Nanobody variants against a peptidylprolyl isomerase

The target is a eukaryotic peptidylprolyl isomerase.

Target sequence: MGVTKTIIKEGSGEKPKPGQTVVIEYTGWLKDASKSDKKGNKFDSSVGRGDFEVKIGVGQVIRGWDEGVTQMRVGEKATLDISRLNSPGTDSMPSDFGYGARGFPGHIPANADLMFDVELKDLK

Starting nanobody, numbered sequentially along the chain: QLQLVESGGGLVQAGGSMRLSCAASRNFGNYLYGWHRQAPGKQRELVAKIQRGETDYADSVKGRFTISRDNTKNTVYLQMNSLKVEDTAVYYCAAFDRLKWSSYWGQGTQVTVSS

Every structure and effect described here is a computed prediction, not a measurement.

Step 1. Problem: Is the R52->Q, L99->R variant predicted to gain or lose affinity for the target? Solution: It loses predicted affinity, so the starting design remains the incumbent. Originally, binder R52 in CDR2 forms a salt bridge with target D44, and L99 in CDR3 rests against target Y26 and F52. The variant cannot be placed reliably. A charge may be unwelcome among those aromatic rings, but either mutation could be responsible.

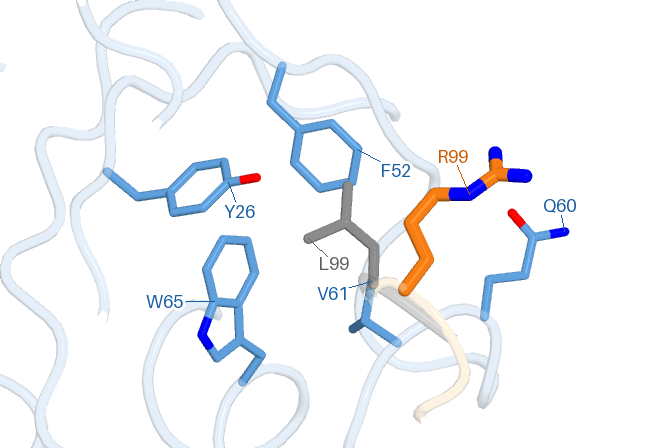
L99->R near target Y26, F52 and W65, with the old side chain gray, the new one orange and target residues blue. Each close-up shows one of several predicted models, with close polar atoms joined by dashes; the text counts only contacts that most of the models share.

Step 2. Problem: True or false: R52->D with L99->M would boost the binder's predicted affinity. Solution: True, predicted affinity goes up, and this variant becomes the incumbent. Binder D52 forms a salt bridge with target R49, though it sits near the like-charged target D44, reversing the arginine's situation. Binder M99 keeps the leucine's contacts, including a backbone hydrogen bond with target I62, and also reaches target W65. Flexible methionine may fit this aromatic pocket better, but the two mutations' effects cannot be separated.

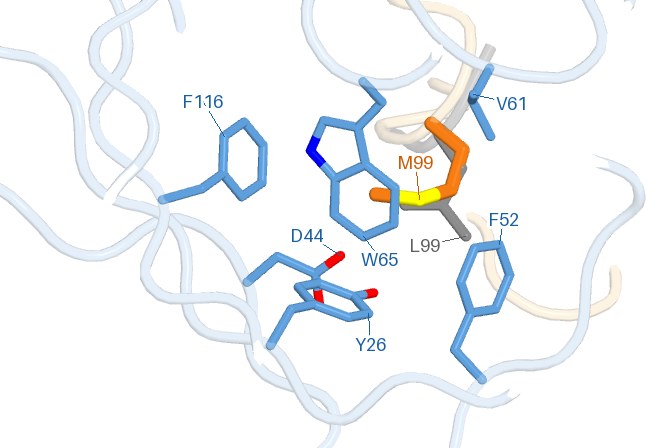
L99->M beside target Y26, F52, V61, W65 and F116.

Step 3. Problem: Indicate whether G34->I raises, lowers or preserves modelled binding. Solution: It lowers modelled binding sharply, and the incumbent stays. Binder G34 in CDR1 only grazes target F104, and with isoleucine there the complex has no dependable arrangement. Glycine probably leaves room that the target's ring or the nanobody's own fold needs.

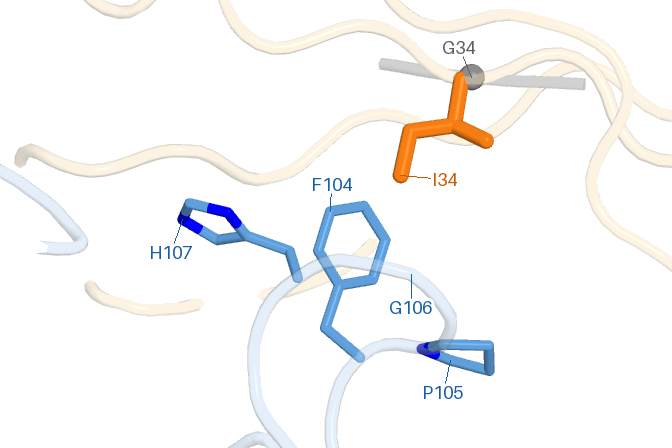
G34->I near target F104, P105, G106 and H107.

Step 4. Problem: Does A95->S with S103->D weaken or strengthen predicted binding? Solution: The pair greatly weakens predicted binding and is dropped. In the incumbent's CDR3, A95 brushes target F104 and S103 hydrogen-bonds to the backbone of target A101. The variant's placement is uncertain. Aspartate cannot donate a side-chain hydrogen bond as serine can, which may matter, though this step isolates neither mutation.

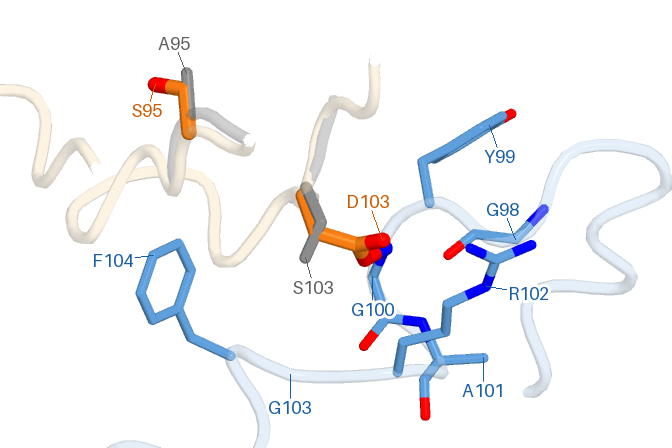
S103->D and A95->S along the target stretch from G98 to F104.

Step 5. Problem: What happens to affinity when Y33->I and Q51->Y are introduced? Solution: Computed affinity falls, and neither is kept. Binder position 33 stays at the fringe of target F104. Binder Y51 gives up the glutamine's hydrogen bond to the target F43 backbone and engages target R49, which loses its salt bridge with binder D52. Competition for that arginine is one possible cause.

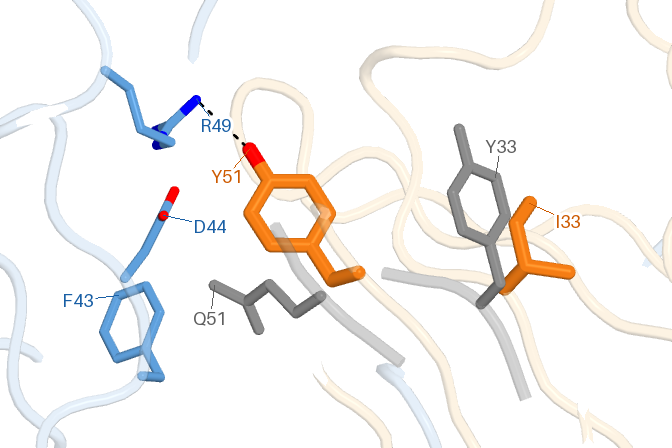
Q51->Y and Y33->I, with target F43, D44 and R49.

Step 6. Problem: Would you expect R98->G to help this binder engage the target? Solution: Yes, it is predicted to help, and the variant becomes the incumbent. Binder R98 in CDR3 lies against target F43 and forms a salt bridge with target D44, but is also near the positive target R49. Glycine gives up nearly all of this, and the binder shifts. Its W101 and S103 gain backbone hydrogen bonds with target G103, while its D52 loses the salt bridge to target R49. Removing a bulky, charged side chain plausibly lets CDR3 settle against the target loop.

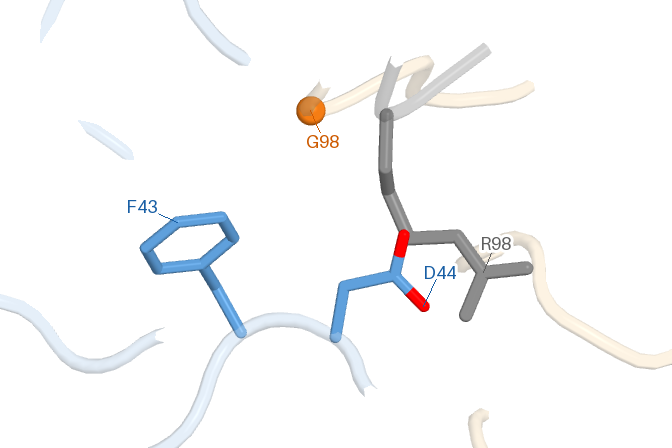
R98->G beside target F43 and D44.

Step 7. Problem: Tell me whether the A94->L variant gains or loses affinity. Solution: Neither; predicted affinity is about unchanged, and the incumbent keeps A94. Both side chains, at the base of CDR3, contact target F104. Binder L46 and K49 gain contact with that ring, but binder W101 loses its backbone bond with target G103. These and other small changes appear to cancel.

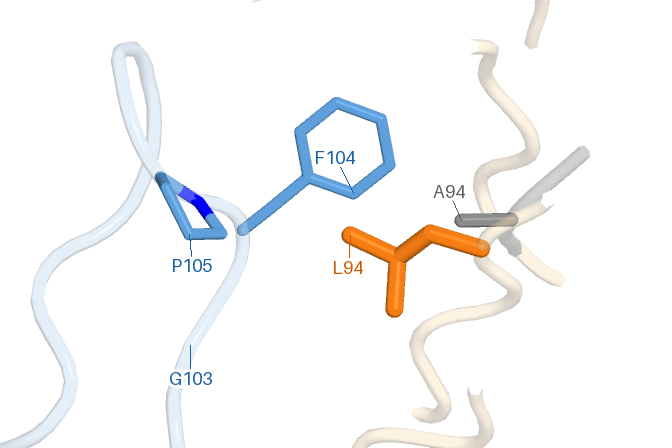
A94->L near target G103, F104 and P105.

Step 8. Problem: True or false: A94->V would boost predicted affinity. Solution: False; predicted affinity goes down, so A94 stays. Valine still meets target F104, and binder S102 even gains a hydrogen bond to target R102, so the contacts do not explain the loss. Since the larger leucine is tolerated, valine's branching next to the backbone is a likelier cause than its size.

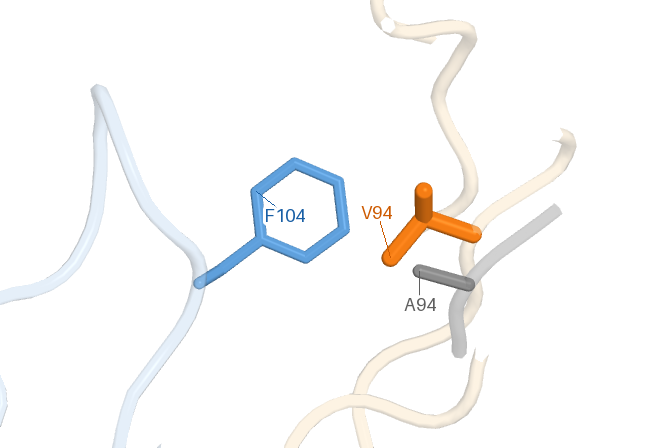
A94->V beside target F104.

Step 9. Problem: Indicate whether G98->I with S103->N raises, lowers or preserves binding. Solution: The pair lowers modelled binding steeply, and the incumbent stands. Binder I98 makes fuller contact with target F43 and D44, but the binder moves. Its N103 retains side-chain hydrogen bonds while losing the serine's backbone pairing with target G100, A101 and G103, and its W101 also loses the bond to target G103. That lost pairing may be the cost, whichever mutation causes it.

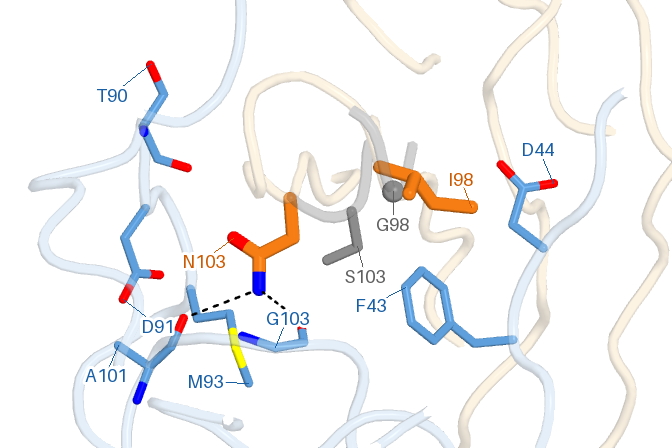
S103->N and G98->I, with target F43, D44, A101 and G103.

Step 10. Problem: Does G29->R with S102->E weaken or strengthen binding? Solution: The pair strengthens predicted binding, and both mutations join the incumbent. Where binder G29 in CDR1 only skims target R49, arginine reaches out to hydrogen-bond with the backbone of target G50. The salt bridge from binder D52 to target R49 also returns. Binder E102, like the serine before it, makes little contact. The new bonds may explain the gain, but neither mutation is tested alone.

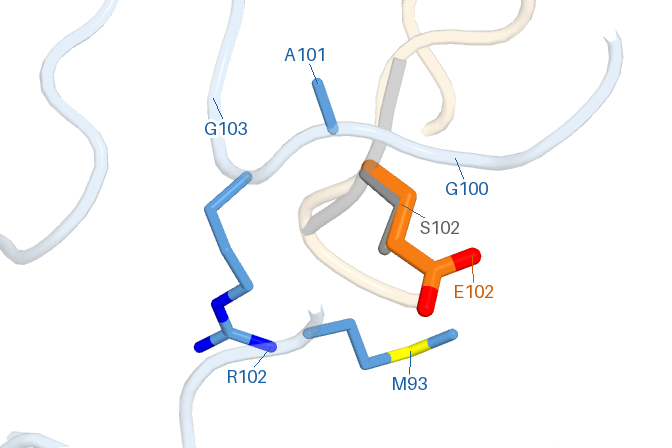
S102->E near target M93, A101, R102 and G103.

Step 11. Problem: What happens to affinity when W101->Y and S103->Y are introduced? Solution: Predicted affinity falls a long way, and both are discarded. Binder W101 nestles among target L30, F43, I108 and L114 and hydrogen-bonds to the backbone of target P109 and A110. Binder S103 lies close along target A101 and G103. No trustworthy complex emerges for the variant. Tyrosine may crowd the serine's site, fill the tryptophan's poorly, or both.

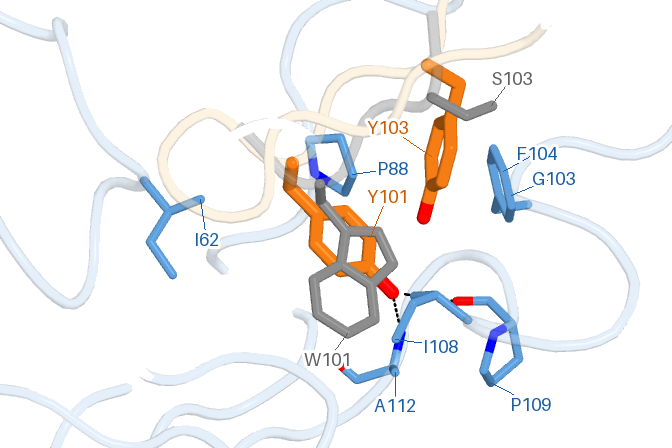
W101->Y and S103->Y, with target I62, G103, F104, I108 and P109.

Step 12. Problem: Would you expect M99->Y to help the binder engage the target? Solution: No, it is predicted to hinder engagement severely, so M99 stays. Tyrosine keeps contact with target F52 and V61 and the backbone bond with target I62, but loses the methionine's contacts with target Y26, W65 and F116. Binder Y31 also comes away from target K42, F43 and D44. A rigid ring with a polar tip seems unable to enter the pocket as an aliphatic chain does.

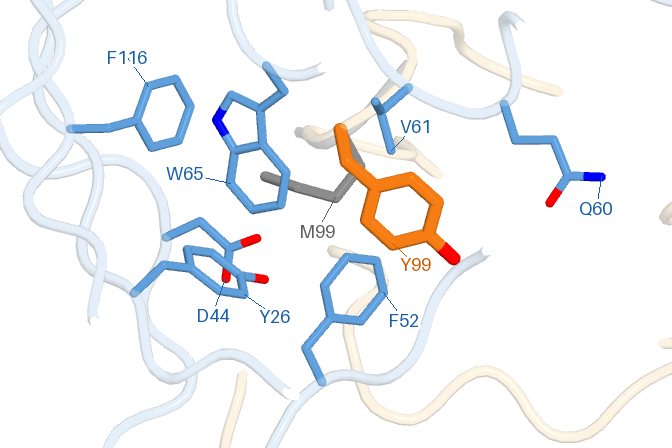
M99->Y, with target Y26, F52, V61, W65 and F116.

Step 13. Problem: Tell me whether the F96->T variant gains or loses affinity. Solution: It loses a great deal of predicted affinity, and the incumbent remains. Binder F96 in CDR3 spans target F43, G103, F104 and I108, whereas the variant has no clear docking position. Threonine is probably too short and polar to cover this hydrophobic patch.

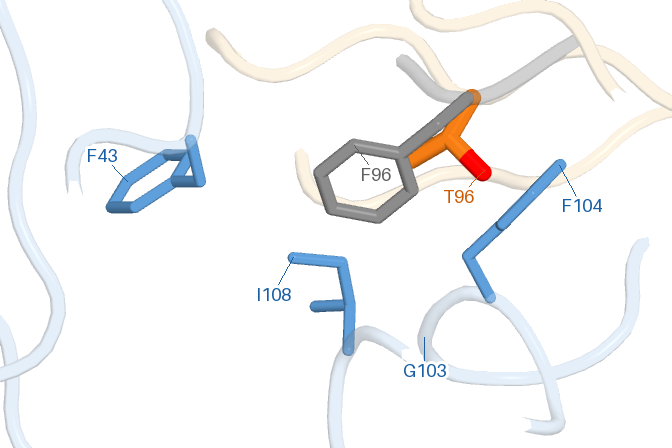
F96->T laid onto the incumbent's pose, with target F43, G103, F104 and I108.

Step 14. Problem: True or false: M99->V with W101->F would boost predicted affinity. Solution: False; predicted affinity stays about level, and the incumbent is retained. Binder V99 keeps the methionine's contacts except target F116. Binder F101 still meets target F43, I108 and L114, though it loses target L30 and the tryptophan's bonds to target P109 and A110. Backbone pairing survives at both positions, suggesting that these smaller hydrophobic residues together preserve what matters most.

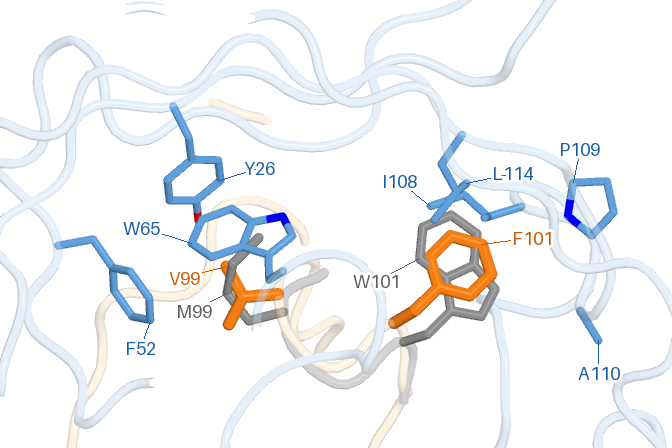
W101->F and M99->V, with target Y26, F52, W65, I108 and L114.

Step 15. Problem: Indicate whether Y31->G raises, lowers or preserves binding. Solution: It lowers computed binding drastically and is not kept. Binder Y31 in CDR1 lies across target K42, F43, D44 and S45, while glycine makes no lasting contact. Neighbouring binder L32 also loses target H107 and I108. New hydrogen bonds from binder R29 and N30 to target R49 apparently cannot replace the ring's broad surface.

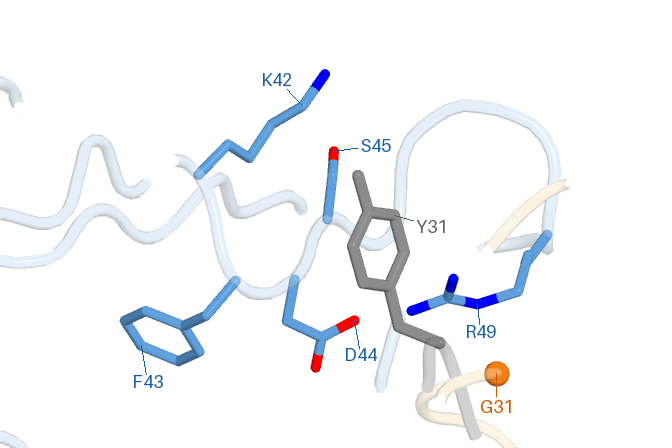
Y31->G near target K42, F43, D44, S45 and R49.

Step 16. Problem: Does S103->D alone weaken or strengthen binding? Solution: It greatly weakens predicted binding, so S103 stays. The binder's serine bonds to the backbone of target A101 and G103 through both its own backbone and its hydroxyl. With aspartate, no convincing complex forms in the prediction. A carboxylate facing backbone carbonyls is a likely mismatch, and it could also account for the loss in step 4.

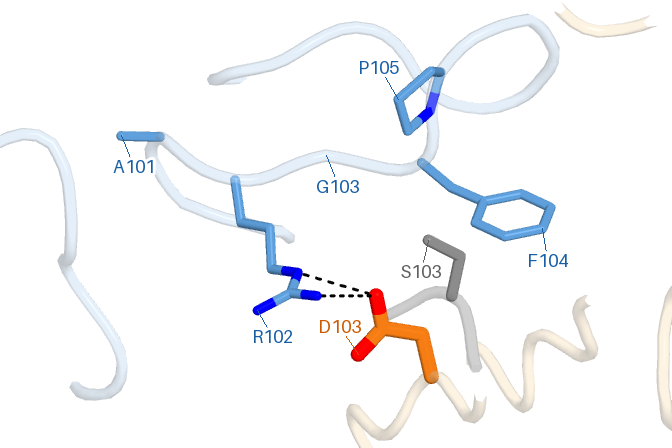
S103->D along the target stretch from A101 to P105.

Step 17. Problem: What happens to affinity when E102->T is introduced? Solution: Predicted affinity holds roughly steady, and the incumbent keeps E102. The glutamate only brushes target A101 and G103. In the variant, binder T102 and Y104 both reach target Y99 without evident benefit, which suggests that the glutamate's charge is not essential.

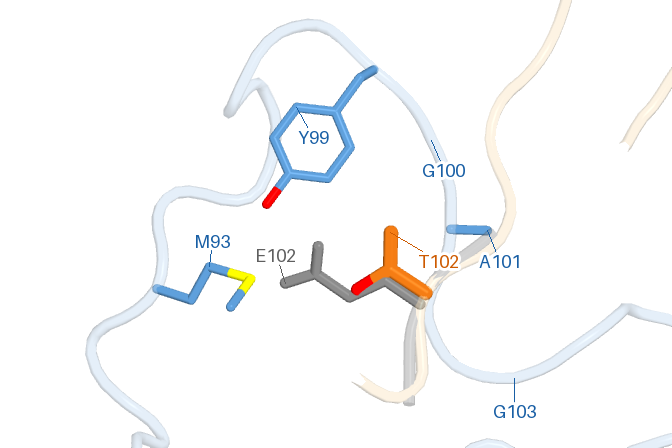
E102->T near target M93, Y99, A101 and G103.

The best design overall is the incumbent from step 10, carrying G29->R, R52->D, R98->G, L99->M and S102->E. It is predicted to bind far better than the start, and its interface is modelled with confidence.

Final sequence: QLQLVESGGGLVQAGGSMRLSCAASRNFRNYLYGWHRQAPGKQRELVAKIQDGETDYADSVKGRFTISRDNTKNTVYLQMNSLKVEDTAVYYCAAFDGMKWESYWGQGTQVTVSS

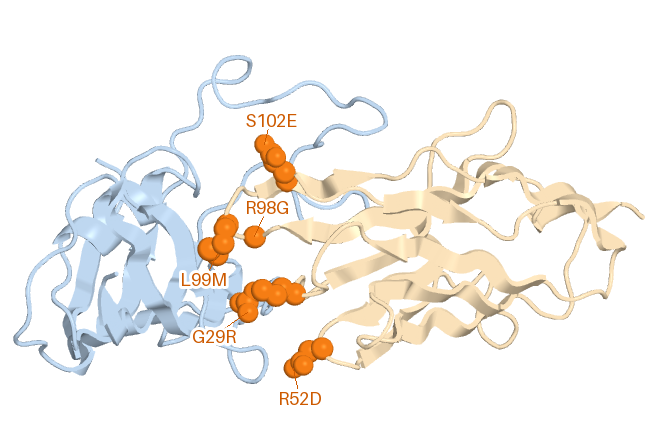
The whole final complex, with the target pale blue, the binder pale orange and side chains that differ from the start as orange spheres.

Against this target, the predictions favor a CDR3 that combines hydrophobic packing with backbone hydrogen bonds. Binder F96 supplies a ring for target F43, F104 and I108. Binder position 99 suits an aliphatic chain such as methionine in the pocket of target Y26, F52 and W65, and position 101 suits a hydrophobic aromatic such as tryptophan. Valine and phenylalanine there, taken together, do about as well. Glycine at binder position 98 and serine at 103 appear to let CDR3 pair with the target backbone around G103.

Outside CDR3, the predictions favor the binder's broad Y31 ring and small G34. Binder R29 and D52 make polar contacts with target G50 and R49, respectively, although each improves the design only as part of a pair. Binder position 102 accepts glutamate or threonine, and 94 accepts alanine or leucine.

The predictions disfavor stripping the ring from binder position 31 or 96, and placing isoleucine at 34, valine at 94, tyrosine at 99 or aspartate at 103. Arginine at 99, tyrosine at 51 and larger residues at 103 are also suspect, though each is seen only alongside another mutation.